# Reading a minibinder interface on a sigma factor

A tryptophan, with its broad aromatic ring, marks one end of the binding site on this target, a sigma-70 family RNA polymerase sigma factor from Holzapfeliella floricola. The binder is an 83-residue miniprotein built around two helices. Every structure and change in binding described here comes from computation, with nothing measured in a laboratory.

Target sequence: MATFRRRGHNMEQAFNQALINSRVIHGAIKAAGIYHYRMDYQDFVQDGIINYANVYHKYAPQEEMTKINQLAFQKIKWQALDQLRKQMRQSVEVITTDEQWELFQDNNSFDISEIINQLSFSIQDKKRLIAIFDSGYTMVDLAKKENISTKHLQRLKQELRRQLTNN

Starting binder: SRRRERGRRLFREFKGEVKSMQTDLIKDFLKEKTKEAEKVIDNLGGDSVKDFKKSFSTNFKKLKQDIVSEVKELMVEYLDEID

Predicted complex (target, then binder):
């Protein structure tokens, strides 16, 4: 008899109705612009099933199924849009926190050696040019350290200057 | 020794300017993209998220090119100062 059914059976019935009315769930997810090709699509479906069951449980005693499905459609669509907004905000906000900013900057900082390595110099001359930017040595001290003439190092510097300004 | 002290000061200033310039440009870019992302999320559905991610990647490549250009300018200024 229907009178002996318990509240736990009402929730079981609500989940069964979500499975029967899965077109409402998939339709609401699609209306939020969420399509089957997404890797997280089944997560939206699982949340939609829960939302449908909750709407059914709340309104089934007093509302017709057409109204329940309309309310479920609207709630599932809104919840899916809210989840998309949260995911997007969290992805961008993670980048802008001070901790994540330091990590992002470290992973994306440019090395001066990378710039010099792309220029037209010998491997040996690239090492000498990089050394200009790795220490505070004078051109005289650096030439002595590299065992080359000051004239030679000045010539490399002039050519580096030319290549940096010409791309 | 006075010359070496000046060279070390110029070097620290150069390194500081490179880091500060990169920090400022990347920070401003991320702030601008955060505002764009919020507008996309508030006004459009999930297809707009895919378009935003593609646009972000493209614009970040352009930012990297601009940073390289600025670093090259700072390198030239440094080369002119250490003579």
């Amino acid at each position: 008899m229907a009178t002996f059914r318990r509240r736990g059976h009402n929730m079981e019935q609500a989940f069964n109705q979500a499975l029967i009315n899965s077109r409402v769930i998939h339709g609401a997810i699609k209306a939020a612009g969420i399509y089957h090709y997404r890797m997280d699509y089944q997560d939206f479906v699982q949340d939609g099933i829960i939302n449908y069951a909750n709407v059914y449980h709340k309104y089934a005693p007093q509302e017709e199924m057409t109204k329940i499905n309309q309310l479920a459609f609207q709630k599932i669509k809104w919840q899916a849009l809210d989840q998309l907004r949260k995911q997007m905000r969290q992805s961008v906000e993670v980048i802008t926190t001070d901790e994540q900013w330091e990590l992002f900057q470290d992973n994306n900082s440019f090395d001066i050696s990378e710039i010099i390595n792309q220029l037209s110099f010998s491997i040996q001359d690239k090492k000498r040019l990089i050394a200009i930017f790795d220490s505070g040595y004078t051109m005289v001290d650096l030439a002595k350290k590299e065992n080359i003439s000051t004239k030679h190092l000045q010539r490399l510097k002039q050519e580096l200057r030319r290549q940096l300004t010409n791309n | 020794s006075r010359r070496r002290e000046r060279g070390r000061r110029l070097f620290r200033e150069f390194k500081g300017e490179v880091k500060s310039m990169q920090t400022d440009l990347i920070k401003d870019f991320l702030k601008e993209k955060t505002k764009e992302a919020e507008k996309v999320i508030d006004n459009l559905g999930g297809d707009s998220v895919k378009d935003f991610k593609k646009s972000f990647s493209t614009n970040f490549k352009k930012l990297k090119q601009d940073i390289v250009s600025e670093v090259k300018e700072l390198m030239v200024e440094y080369l002119d100062e250490i003579d």

All edits are to the binder, and each design is made from and compared with the running best. Residues cited with numbers up to 83 belong to the binder, and those with higher numbers to the target.

## Design 1

Problem: What do G7N and I41L, both in helix 1, do to the starting binder?

Solution: The pair is predicted to strengthen binding and becomes the running best. G7 only grazes target G136, whereas N7 hydrogen-bonds to the Y137 backbone and rests against T138. L41 keeps the isoleucine's partners, R85, M88 and R89. The new hydrogen bond is a plausible cause, though neither edit is tried alone.

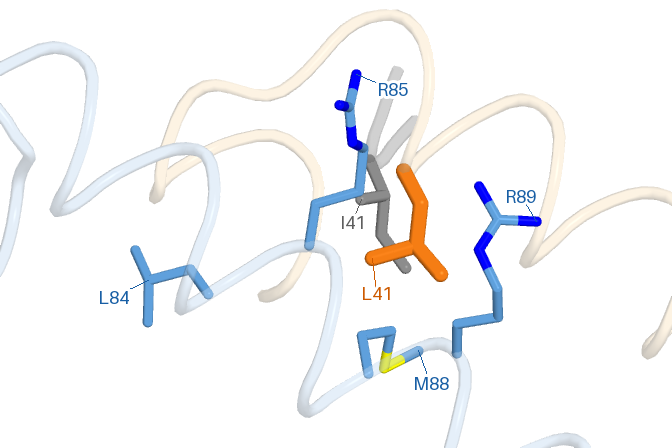
I41L beside target R85, M88 and R89, with the old side chain gray, the new one orange and target residues blue. The close-ups each come from a single predicted structure, whose polar contacts are dashed; only those that persist from model to model count as bonds in the text.

## Design 2

Problem: How does helix 2 respond to V68K and K72I?

Solution: These edits are predicted to be damaging and are dropped. K68 gains a hydrogen bond to target Q118 and still meets F110, but loses I115. I72 keeps the lysine's contacts with I115 and L164. The polar gain may not repay the lost packing, and binder N7 also loses its hydrogen bond.

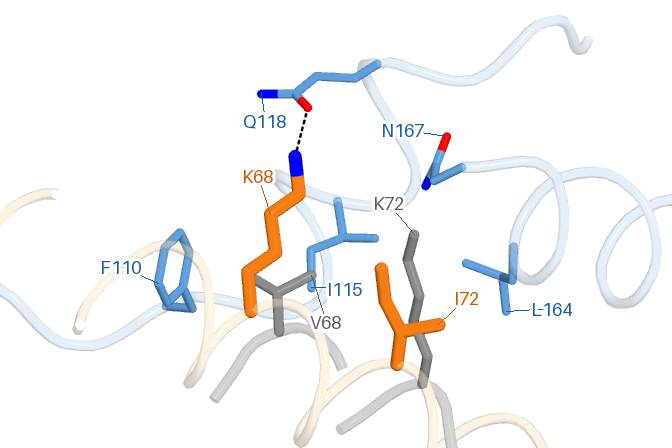
K72I and V68K with target F110, I115, Q118 and L164.

## Design 3

Problem: What follows from F11Q and T34S in helix 1, with F60Q in helix 2?

Solution: The combination is predicted to be advantageous, and all three edits carry forward. Q11 trades broad contact with target residues 133–136 for a hydrogen bond to the F133 backbone, still touching G136. Q60 keeps F104 and N108 as neighbors and adds a hydrogen bond to N108. S34 gives up most of the threonine's contact with V92 and T96. Amides may suit these partly polar spots better than rings do.

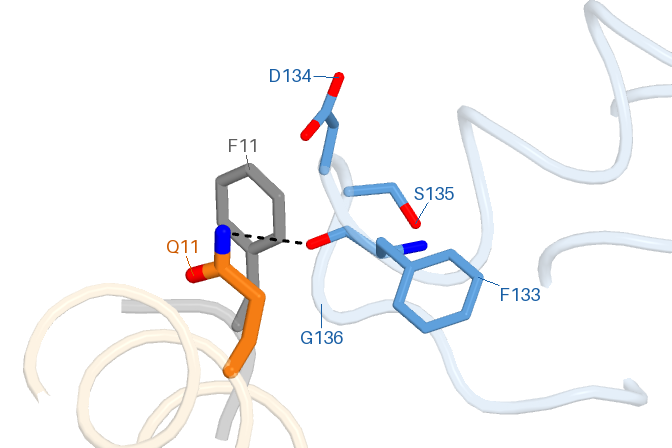
F11Q with target F133, D134, S135 and G136.

## Design 4

Problem: What is the effect of F29K in helix 1, plus L63I and L79N in helix 2?

Solution: Binding is predicted to weaken greatly, so the running best stays. K29 loses the phenylalanine's contact with target F104. N79 hydrogen-bonds to K157 but abandons F133, L160 and R161, while position 63 remains marginal. Removing hydrophobic contact at separate patches probably explains the drop.

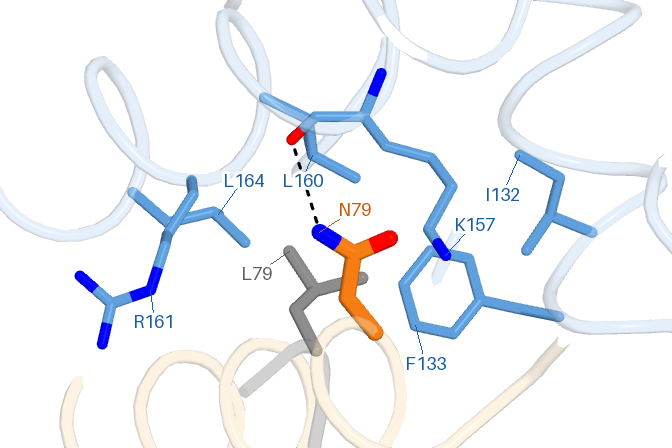
L79N with target F133, K157, L160 and R161.

## Design 5

Problem: How do K64P and V68R fare in helix 2?

Solution: They are predicted to weaken binding and are discarded. P64 retains target F110 but loses N108 and the hydrogen bond to the N107 backbone. Proline also tends to disrupt helices. R68 adds I115 and a hydrogen bond to Q118, so the loss may lie mainly at position 64.

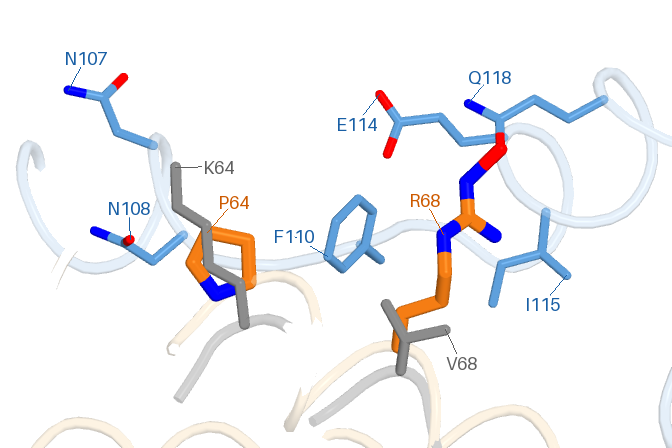
V68R and K64P with target N107, N108, F110, I115 and Q118.

## Design 6

Problem: What happens with L30Y alone, in helix 1?

Solution: The edit is predicted to be tolerated, with about the same result as the running best, and is not kept. Like leucine, Y30 lies against target W101 and F104. It exchanges packing against I95 for hydrogen bonds to the E93 and I95 backbone. Binder L41 and L44 lose contacts with R89 and R85, which may offset any gain.

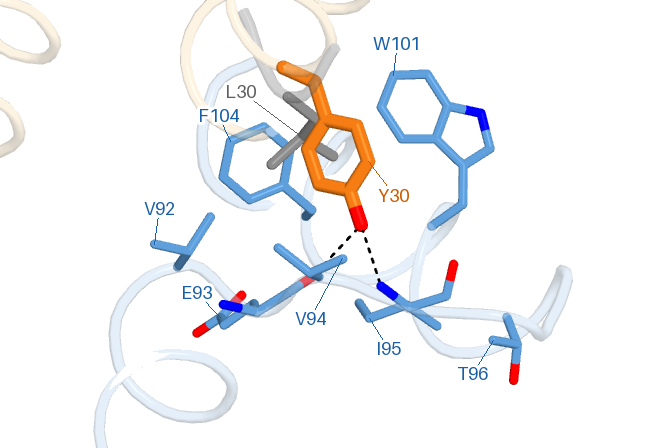
L30Y with target E93, I95, W101 and F104.

## Design 7

Problem: What comes of K15E and I26T in helix 1, together with M75F in helix 2?

Solution: This set is predicted to be severely damaging and is dropped. E15 forfeits the lysine's salt bridge with target D134. The smaller T26 keeps W101 and F104 but loses Q105 and N108. F75 swaps I115 for L160 in a hydrophobic pocket that flexible methionine may fit better. Any of the three could contribute.

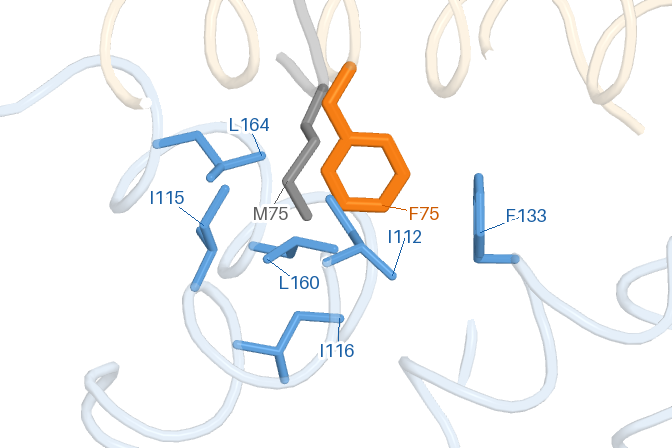
M75F with target I112, I115, I116, F133, L160 and L164.

## Design 8

Problem: How does the design fare with F29V in helix 1 and K72E in helix 2?

Solution: Weaker binding is predicted, and neither edit is kept. V29 no longer reaches target F104. E72 still lies along I115 and L164 despite its reversed charge, so the missing ring is the more visible loss.

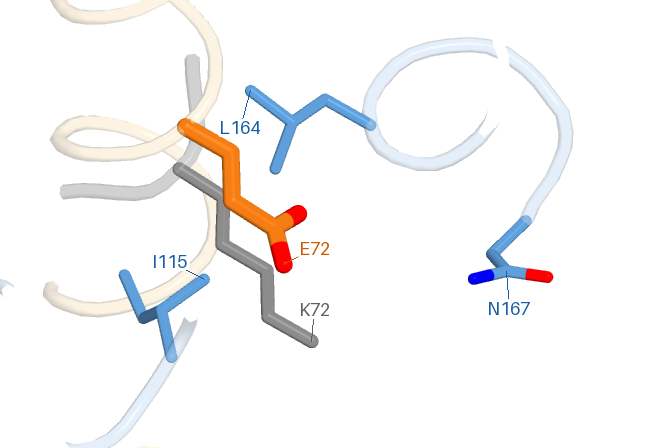
K72E with target I115, L164 and N167.

## Design 9

Problem: What does F29L, in helix 1, do by itself?

Solution: It is predicted to be damaging, leaving the running best unchanged. Leucine is hydrophobic, yet like lysine and valine it makes no lasting contact with target F104. The hydrogen bond from binder Q60 to N108 also disappears. This isolated edit suggests that position 29 needs the reach and flat face of an aromatic ring.

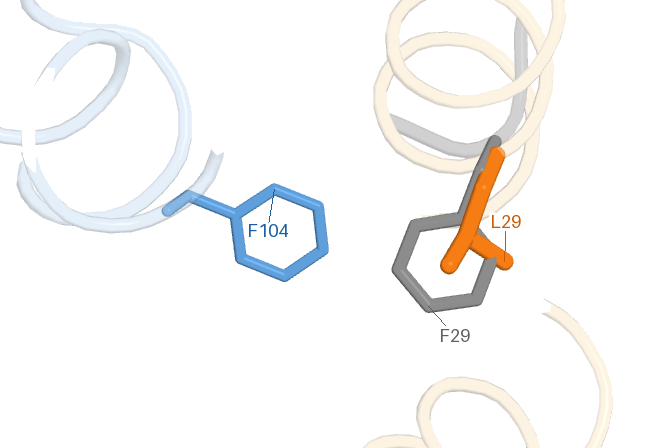
F29L with target F104.

## Design 10

Problem: What results from F52L and L63T in helix 2, with I82Q in the tail?

Solution: The edits are predicted to weaken binding sharply and are set aside. L52 holds target M88 but loses V92, and T63 loses a faint contact with N108. Q82 gains a hydrogen bond to K157. These small changes do not readily explain so large a drop, although the lost ring might also have supported the binder's fold.

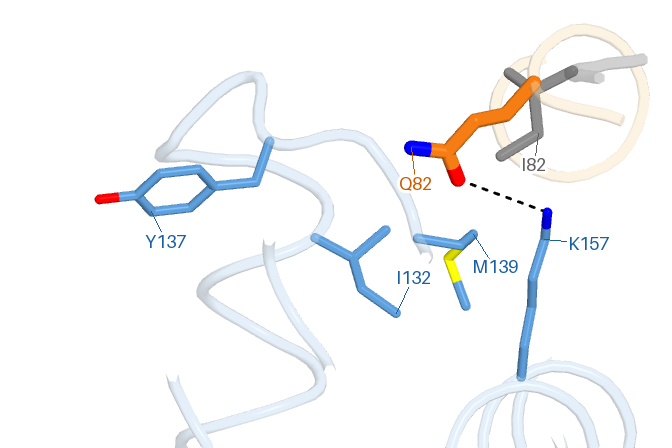
I82Q with target I132, M139 and K157.

## Design 11

Problem: What is the effect of K64R alone, in helix 2?

Solution: Arginine is predicted to be advantageous, and this design becomes the running best. R64 preserves the hydrogen bond to the target's N107 backbone and the contact with F110, while losing packing against N108. No new contact explains the gain, but the flat guanidinium group may sit better beside the aromatic ring.

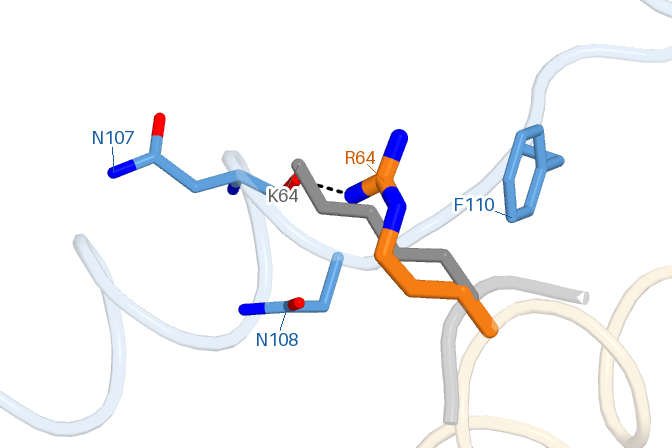
K64R with target N107, N108 and F110.

## Design 12

Problem: How do E38F in helix 1, Q60P in helix 2 and D83Y in the tail fare together?

Solution: They are predicted to be very damaging and are dropped. P60 still touches target F104 but loses its packing and hydrogen bond with N108, and the binder shifts on the target. Position 38 makes no stable contact either way, and Y83 keeps the backbone hydrogen bond to M139. A proline within the helix is the likeliest cause.

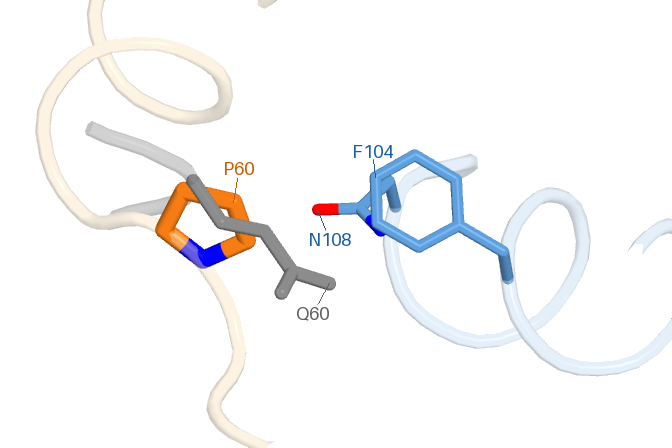
Q60P with target F104 and N108, the old binder superimposed on the new pose.

## Design 13

Problem: What do R4E and E38N do in helix 1?

Solution: The pair is predicted to weaken binding and is not kept. R4 forms a salt bridge with target D141, whereas E4 puts a like charge beside it. N38 merely brushes R89. Turning attraction into repulsion probably accounts for the loss.

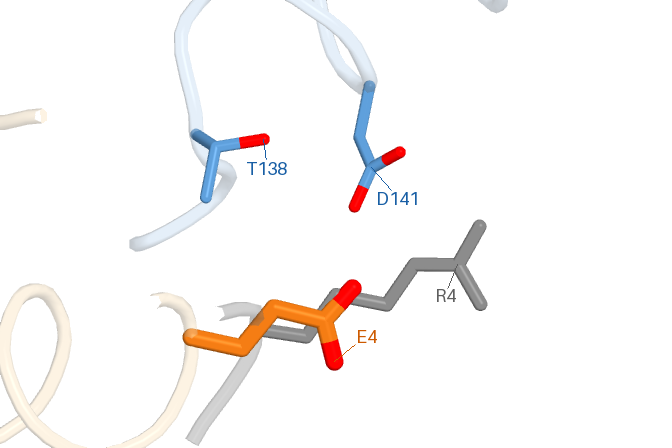
R4E with target T138 and D141.

## Design 14

Problem: What happens when helix 2 receives F52L, Q60A and L79N?

Solution: Much weaker binding is predicted, so the running best stands. L52 loses target M88, and A60 reaches neither F104 nor N108. N79 again hydrogen-bonds to K157 while releasing F133, L160 and R161. Contact thins along the helix, and the damage cannot be assigned to one edit.

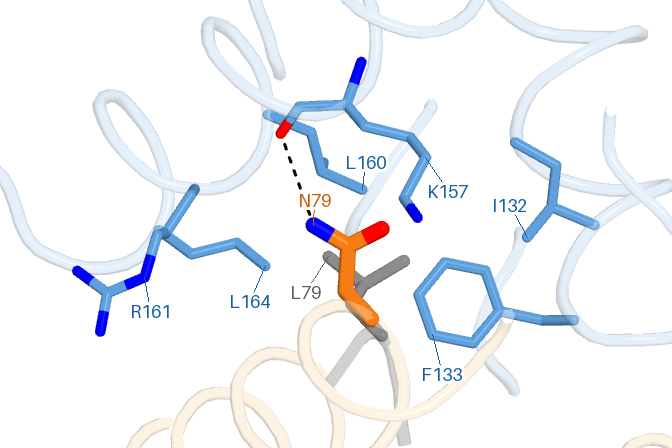
L79N with target F133, K157, L160 and R161.

## Design 15

Problem: How does helix 1 respond to R8I and K27M?

Solution: The edits are predicted to be damaging and are discarded. Position 8 only skims target G136 before and after, and M27 meets W101 as lysine does. Nearby, binder N7 loses T138 and Q11 loses G136, but the edited residues' own contacts do not explain the result.

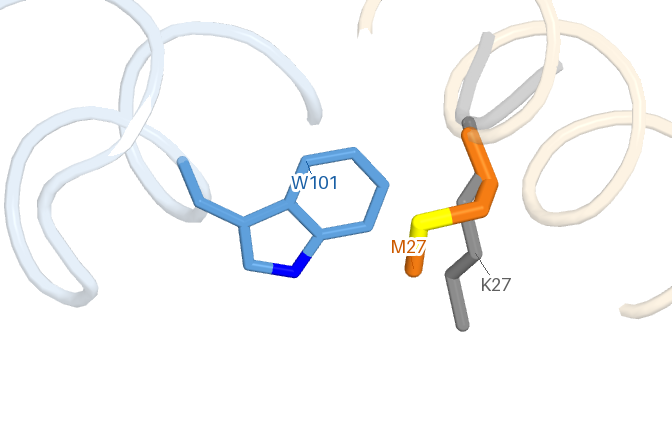
K27M with target W101.

## Design 16

Problem: What follows from T23Y and K27H in helix 1, with L44V in the connecting loop?

Solution: The three are predicted to strengthen binding and give a new running best. T23 hydrogen-bonds to target Q105, while Y23 does so through its backbone and adds packing. H27 takes over the contact with W101, and V44 lets go of R85. Rings may cover this surface better, though no edit is isolated.

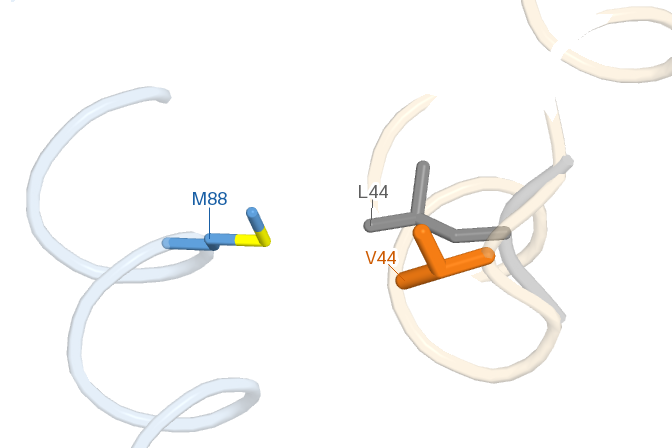
L44V with target M88, the old binder superimposed on the new pose.

## Design 17

Problem: What comes of F29L and E38Q in helix 1, plus D83Y in the tail?

Solution: This combination is predicted to weaken binding severely and is dropped. L29 again loses target F104. Position 38 stays clear of the target, and Y83 retains the backbone hydrogen bond to M139. F29L probably contributes, but the contacts do not explain why the loss exceeds that in design 9.

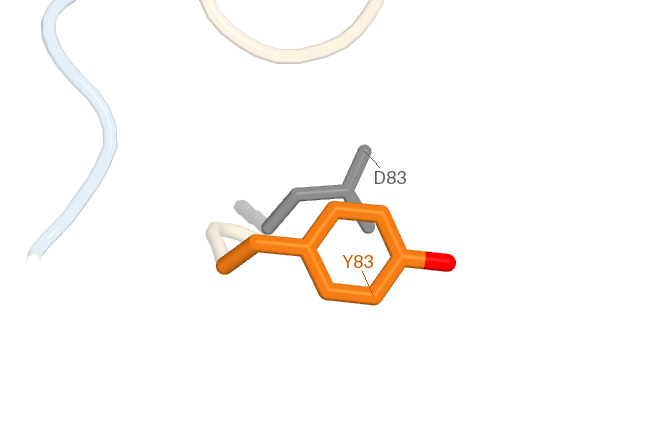
D83Y, with no target residue near enough to be drawn.

## What the target wants

Design 16 is the overall best, with a confidently modelled interface and much stronger predicted binding than the start. It carries G7N, F11Q, T23Y, K27H, T34S, I41L, L44V, F60Q and K64R.

Final binder: SRRRERNRRLQREFKGEVKSMQYDLIHDFLKEKSKEAEKVLDNVGGDSVKDFKKSFSTNQKKLRQDIVSEVKELMVEYLDEID

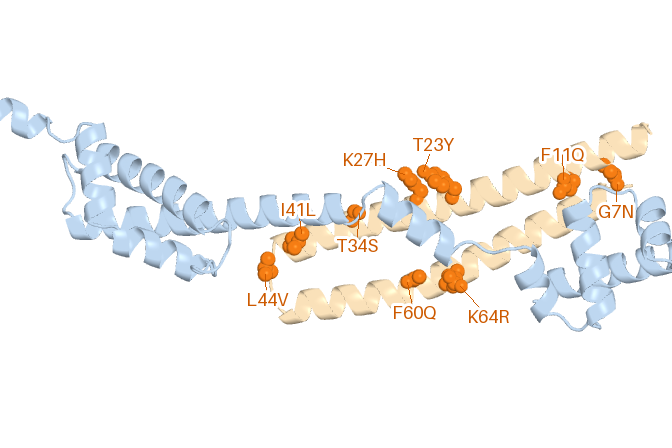
The final complex, target pale blue and binder pale orange, with side chains that differ from the start as orange spheres.

The predictions favor hydrophobic cover at two patches. Around target W101 and F104, this comes from binder I26, L30 (or tyrosine) and especially the ring of F29. Around target I112, I115, F133, L160 and L164, it comes from F14, M75 and L79.

At the polar margins, they favor amides at binder positions 7, 11 and 60, arginine at 64 beside target N107 and F110, and positive charges at 4 and 15 facing D141 and D134. Apart from positions 29, 30 and 64, these preferences rest on combined edits or modelled contacts alone.

The predictions argue against shrinking F29, placing proline at 60 or 64, setting acids opposite the target's aspartates, and trading the hydrophobic contacts of L79 for a hydrogen bond.